The starting design is a 74-residue minibinder that lays two helices against a largely helical patch of a hydrogenase from Chloroflexota. Structures and changes in binding alike are computed, and none has been checked by measurement.

Target sequence: MSKEVATDFLIIGYGNPLRHDDGAGPRVAEIVASWRLPNVRAISAHQLTPELTDALASAEVVIFVDARRTDPHAQPPADVTFTAIGAAEDRAGAADTHTSDPRRLLALTQRLYGRCPQAWLVSVPGVDFDFGESLSERARQGVEVALRRIRLLFTSR

Starting binder sequence: SKEEEKLEKKIEKLAKRAVKIGEKQGESVEEAIKYAIDTARLFFSFMGGYSDEEEERIIKKVEKKLEKYRKERR

Folding the sequences together gives this model.
């Protein structure tokens, strides 16, 4: 019954690319996919869904990437955050919907496969969530920070 | 409806998988069924467009099918 681990790193970037900075996660995933690294898999999604549990169960490490709303005038400016996360069936913090909580998805994976990967959440600060496809300068810079940290994780462990 | 029937079958498949996981963890059949029902409820937390009444109806049908599974074991 145990799912065999087949992927060292799984990147799941999620958000709505038609809402400016909410596309930061999918953008990170697209770029990681373009690196074509062995044993690395990247998935872009609008939201987290149960179909992702199969990929999660096959991975040793998952990195979830999303965007969060931040104050464009904050002092100091908001930074990309890198947080170790685990399976949890209760929502934590100010998450808006059940369908986009990586902790709950990890819990579902554990329940369906008897395991889940070691997990990180990378949260890119965003300042513009209106309709549109381009990333703000703040979100673009956050995507670059996220990519540098993710690449270091792949090579340094 | 046809959509509800498809969802019911998906939930049943997930629930049966969860029963097997619960049993591998040393759970009794009764505990494994509860584990499976809790798993199905967690799955529903990712679904939109279903009322609490629709969710409960599907869960009850799946639970009834798992009760048959229970009767086939000792």
């Amino acid at each position: 019954m145990s799912k065999e681990v087949a992927t060292d790193f799984l990147i799941i970037g999620y958000g709505n690319p038609l809402r400016h900075d909410d596309g930061a996660g999918p953008r990170v995933a697209e770029i990681v996919a373009s690196w074509r690294l062995p044993n690395v898999r990247a998935i872009s999604a609008h939201q987290l869904t149960p179909e992702l549990t199969d990929a999660l169960a096959s991975a040793e490490v998952v990195i979830f990437v999303d965007a969060r709303r931040t104050d464009p005038h904050a002092q100091p400016p908001a930074d990309v955050t890198f947080t170790a996360i685990g399976a949890a069936e209760d929502r934590a913090g100010a998450a808006d919907t059940h369908t986009s909580d990586p902790r709950r998805l990890l819990a579902l994976t554990q329940r369906l496969y008897g395991r889940c990967p070691q997990a990180w959440l990378v949260s890119v600060p965003g300042v513009d969530f209106d309709f549109g496809e381009s990333l703000s300068e703040r979100a673009r810079q956050g995507v670059e920070v996220a990519l540098r940290r993710i690449r270091l994780l792949f090579t340094s462990r | 409806s046809k959509e509800e029937e498809k969802l019911e079958k998906k939930i049943e498949k997930l629930a049966k998988r969860a029963v097997k996981i619960g049993e591998k963890q040393g759970e009794s059949v009764e505990e494994a069924i509860k584990y499976a029902i809790d798993t199905a409820r967690l799955f529903f937390s990712f679904m939109g467009g279903y009322s609490d009444e629709e969710e409960e109806r599907i869960i009850k049908k799946v639970e009834k099918k798992l009760e048959k599974y229970r009767k086939e074991r000792r």

The binder's second helix supplies most of the interface. Its Leu42, Phe43 and Phe46 cover a nonpolar surface around target Leu108 and Pro50, its Tyr35 and Thr39 hold target Arg111, and its Ser45 hydrogen-bonds to target Arg104. On the first helix, Leu14 and Arg17 rest against target Leu112, Ile21 meets target Tyr113 and Gly114, and Lys10 forms a salt bridge with target Glu51. This design is the first lead, and each variant is built on the current lead and compared with it.

Calculations indicate that F43R strongly disfavors complex formation. Binder Phe43 lies against target Pro50 and Leu108, whereas the variant has no reliable placement on the target. A charged group is probably a poor replacement for a ring on this nonpolar surface.

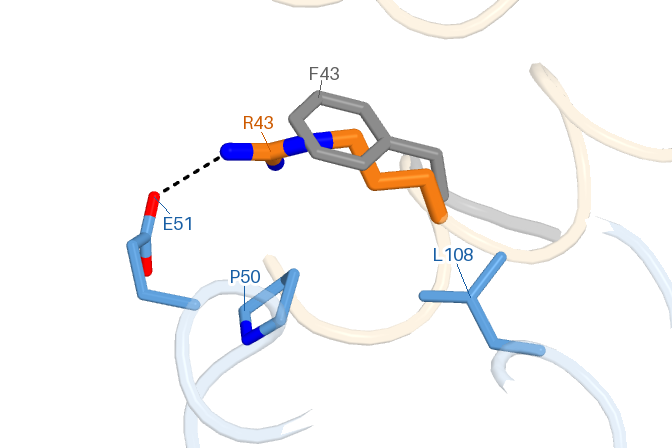
F43R with target Pro50, Glu51 and Leu108; in close-ups the old side chain is gray, the new one orange and the target's residues blue. The close-ups each come from a single predicted structure, whose polar contacts are dashed; the description keeps to bonds found in a majority of the models.

With I21V+L42D introduced, predicted affinity falls sharply, and the binding mode becomes uncertain. Valine shortens the side chain that meets target Tyr113 and Gly114. Aspartate puts a negative charge where leucine touched target Ala107, Leu108 and the acidic Glu89. Burial and repulsion of that charge are plausible costs, but the two substitutions cannot be separated here.

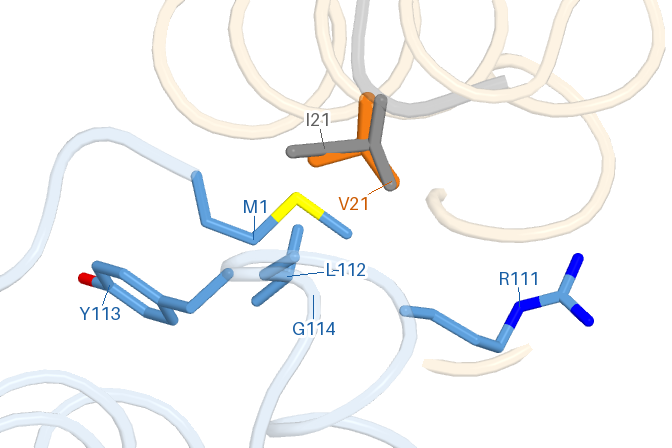
I21V with target Arg111, Leu112, Tyr113 and Gly114.

As a variant of the current lead, Y35F is predicted to be a much weaker binder. Binder Tyr35 lies along target Arg111 and hydrogen-bonds to it through its own backbone. Phenylalanine removes only the hydroxyl, so those contacts do not explain why the complex can no longer be modelled with confidence.

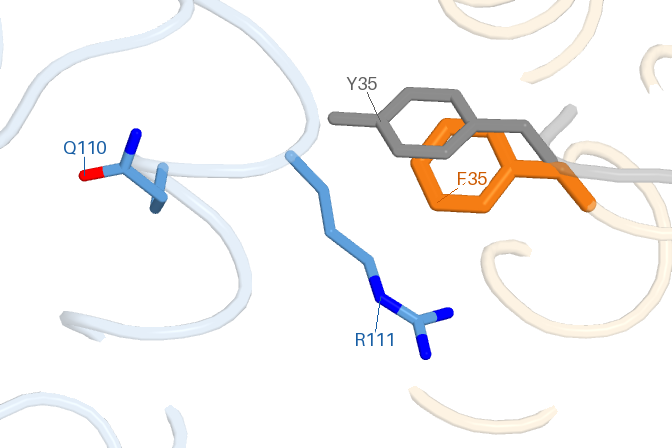
Y35F with target Gln110 and Arg111.

For Y35K, computed binding suffers badly, and no dependable pose emerges. Lysine replaces the ring with a flexible, positively charged chain, which target Arg111 may repel.

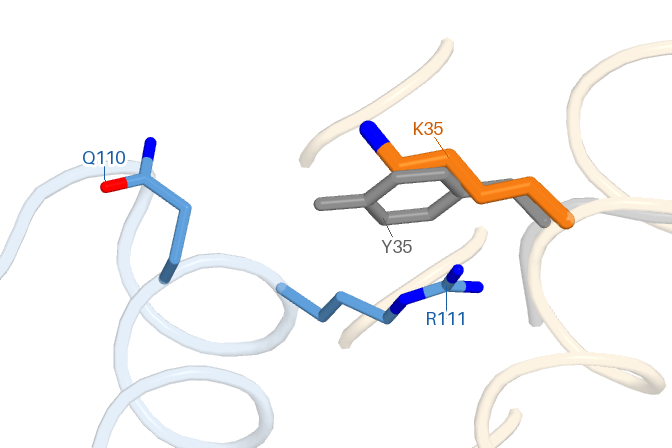
Y35K with target Gln110 and Arg111.

Modelling indicates that I21A strongly disfavors association, leaving the binder's position unresolved. Alanine may be too short to cover target Tyr113 and Gly114 as isoleucine does.

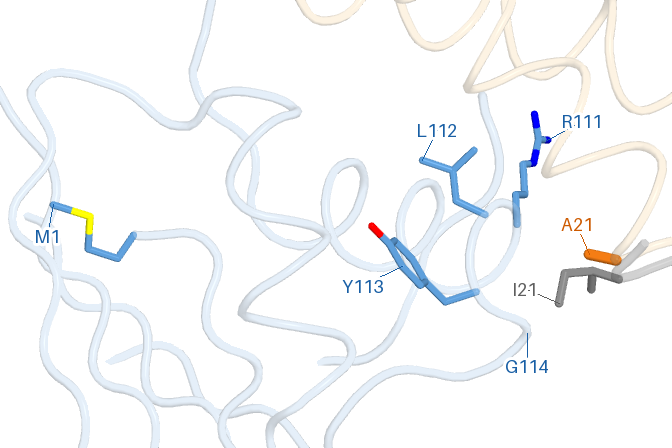
I21A with target Arg111, Leu112, Tyr113 and Gly114.

With L14M in place, predicted affinity holds about steady. Methionine rests against target Leu112 just as leucine does, so one nonpolar contact replaces another. The substitution is not carried forward.

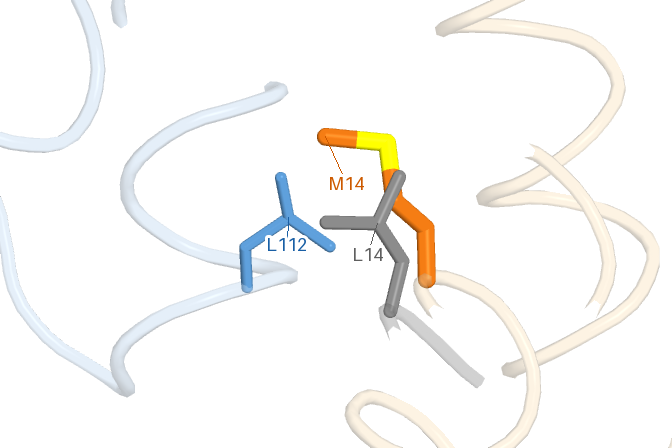
L14M with target Leu112.

The D38L variant is expected to bind far more weakly than the current lead. Binder Asp38, on the second helix, only grazes target Arg111, and the variant yields no trustworthy complex. Losing a negative charge near the arginine could matter, although so slight a contact does not establish the cause.

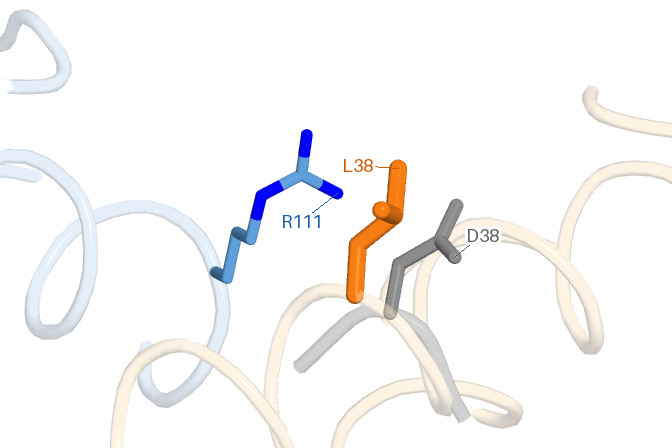
D38L with target Arg111.

In the case of A18R, modelled binding suffers severely, and the docking is uncertain. Binder Ala18, on the first helix, is just within reach of target Arg111. A long, positively charged side chain here may both crowd and repel that residue.

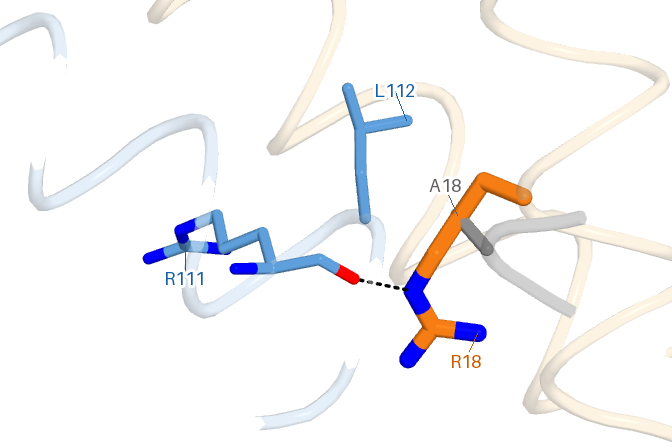
A18R with target Arg111 and Leu112.

Calculations indicate that T39A+F43I strongly disfavors the complex, which has no well-defined arrangement. Alanine lacks the hydroxyl with which binder Thr39 bonds to target Arg111, and it offers less surface to target Leu112. Isoleucine replaces the flat ring over target Pro50 and Leu108 with a smaller, branched group. Either change, or both, could be responsible.

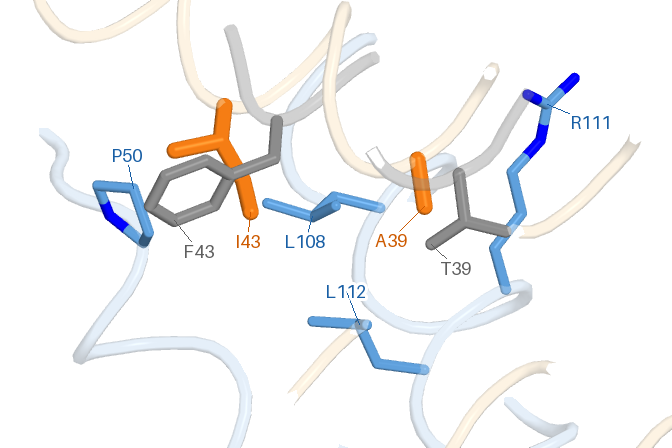
T39A+F43I with target Pro50, Leu108, Arg111 and Leu112.

With T39D+L42Y introduced, predicted affinity drops steeply, and the binder cannot be placed reliably. Aspartate could in principle pair with target Arg111, but it also brings charge beside the nonpolar Leu112. Tyrosine needs more room than leucine against target Ala107 and Leu108. Their individual effects remain unknown.

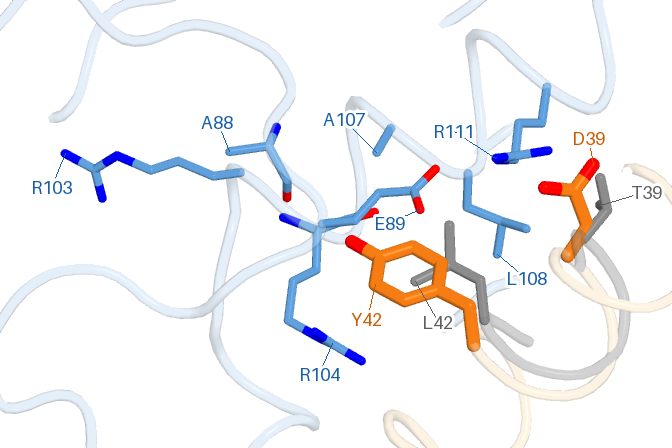
T39D+L42Y, laid onto the earlier design's pose, with target Glu89, Ala107, Leu108 and Arg111.

As a variant of the current lead, E27M is predicted to be a much stronger binder. Position 27 lies in a binder loop, and neither glutamate nor methionine makes lasting contact with the target, so the interface does not explain the gain. An effect on the binder's own fold or charge is possible. This variant becomes the current lead.

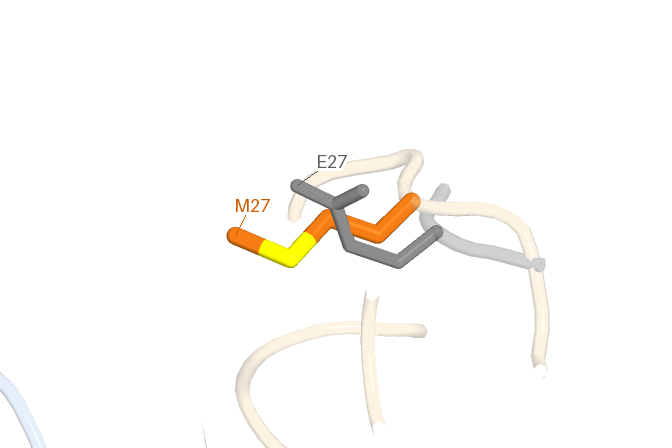
E27M, with no target residue near enough to be drawn.

For L42F, computed binding suffers. Phenylalanine keeps the leucine's contacts with target Glu89, Ala107 and Leu108 and adds one with Arg104. However, binder Phe43 and Phe46 both lose target Leu108, and binder Thr39 loses target Leu112. The larger ring seems to prop the helix away from the surface, gaining a contact at its neighbors' expense.

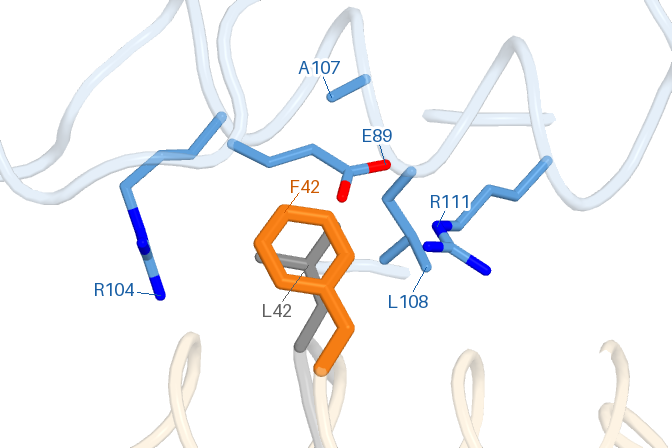
L42F with target Glu89, Arg104, Ala107, Leu108 and Arg111.

Calculations indicate that F43R, now made alongside Met27, disfavors complex formation. This time the contacts can be read: arginine still touches target Pro50 but no longer covers Leu108. The salt bridge from binder Lys10 to target Glu51 also disappears, as does the contact of binder Ile21 with target Gly114. Both results for F43R suggest that this site prefers an uncharged ring.

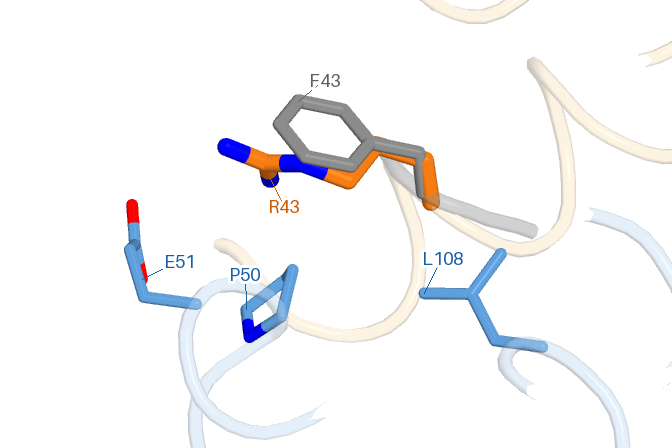
F43R with target Pro50, Glu51 and Leu108.

With I21V+F43Y introduced, predicted affinity rises. Valine keeps the contact with target Tyr113 while giving up Gly114, and tyrosine preserves the aromatic contact with target Pro50 and Leu108. Neither gains a partner, so the source of the improvement is unclear. Both substitutions pass into the new lead, which shows that valine at position 21 can be accommodated in this setting.

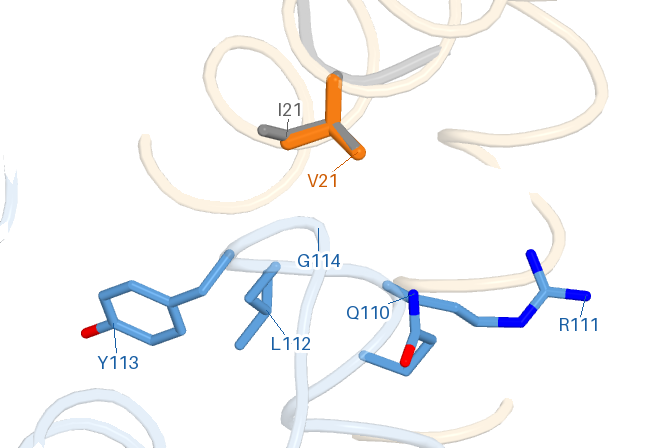
I21V with target Arg111, Leu112, Tyr113 and Gly114.

The T39I+S45T variant is expected to be a far weaker binder than the current lead, and its pose is unresolved. Isoleucine cannot make the hydrogen bond from binder Thr39 to target Arg111. Threonine retains the hydroxyl that binder Ser45 offers target Arg104, but its extra methyl may disturb the geometry. Every variant that replaces Thr39 has fared poorly in the predictions, though always in company with a second substitution.

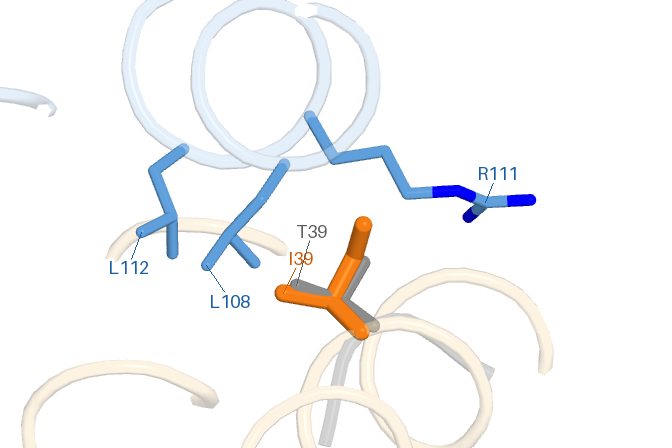
T39I, laid onto the earlier design's pose, with target Leu108, Arg111 and Leu112.

When Y35F is made in the current lead, modelled binding suffers. In this lead, binder Tyr35 also donates a hydrogen bond to the backbone of target Arg111. Phenylalanine keeps the ring contact and the bond from its own backbone but loses this additional link, which points to a useful role for the hydroxyl.

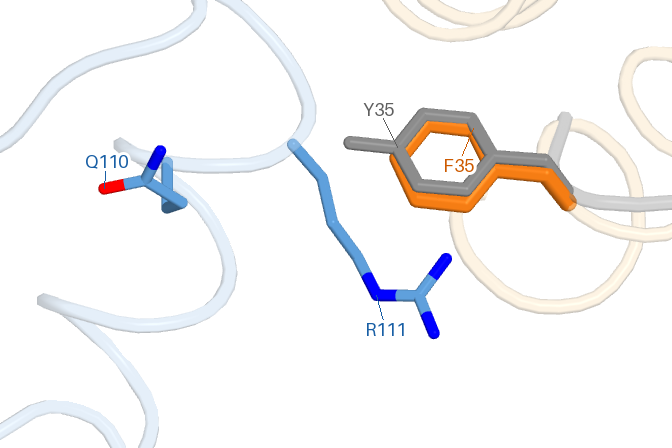
Y35F with target Gln110 and Arg111.

Calculations indicate that L14A favors complex formation. Alanine only brushes target Leu112, against which leucine rested, while binder Met47, in a loop, gains a contact with target Pro50. Since methionine at position 14 made little difference, it may be the removal of bulk that lets the binder settle differently. L14A is kept in the new lead.

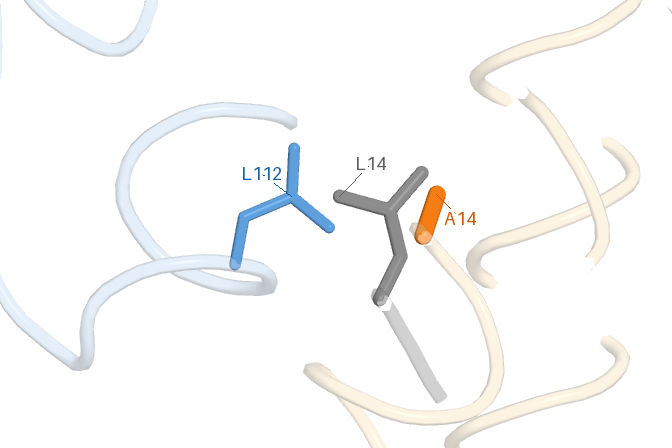
L14A with target Leu112.

With Y35E introduced, predicted affinity is essentially unchanged. Glutamate gives up the ring contact and the bond to the backbone of target Arg111, but it forms a salt bridge with that residue and keeps the bond from its own backbone. Binder Thr39 also loses touch with target Leu112. The charge pair appears to offset these losses, something neither phenylalanine nor lysine could offer. The lead retains Tyr35.

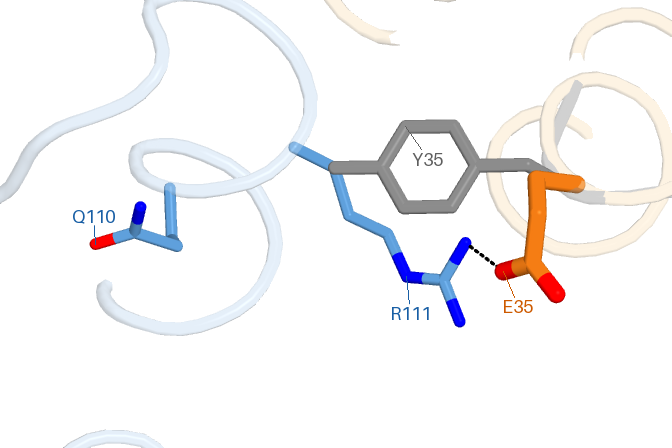
Y35E with target Gln110 and Arg111.

The best design overall carries L14A+I21V+E27M+F43Y. It is predicted to bind far better than the starting design, and its interface is modelled with confidence.

Final binder sequence: SKEEEKLEKKIEKAAKRAVKVGEKQGMSVEEAIKYAIDTARLYFSFMGGYSDEEEERIIKKVEKKLEKYRKERR

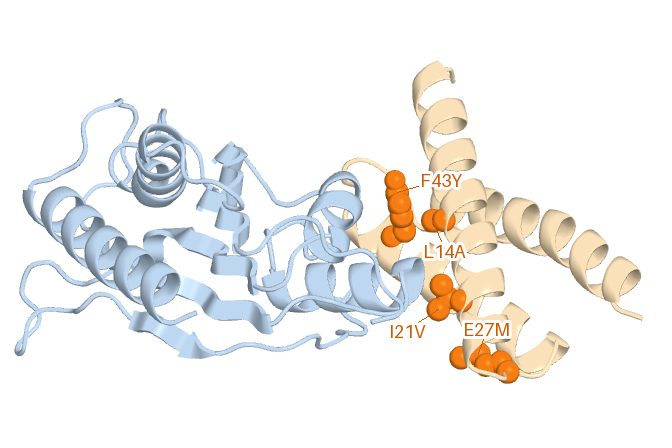
The final complex, with the target pale blue, the binder pale orange and the side chains that differ from the start shown as orange spheres.

For this target, the predictions favor a closely fitted nonpolar core with polar contacts around it. The surface at target Pro50 and Leu108 suits leucine at binder position 42 and aromatic rings at 43 and 46, supplemented by Met47. Arginine at 43 and the bulkier phenylalanine at 42 are disfavored. Target Arg111 is best served by Thr39 and by a polar partner at 35, either tyrosine or glutamate. The calculations argue for keeping Asp38 and against placing lysine at 35 or arginine at 18 nearby.

Along target Leu112 and Tyr113, the predictions favor a small residue at binder position 14 and a branched nonpolar one, rather than alanine, at 21. Binder Arg17 lies across this edge, while Lys10 and Ser45 pair with target Glu51 and Arg104; none of these three was varied alone. Away from the interface, methionine is strongly favored over glutamate at binder position 27, for reasons the contacts do not reveal.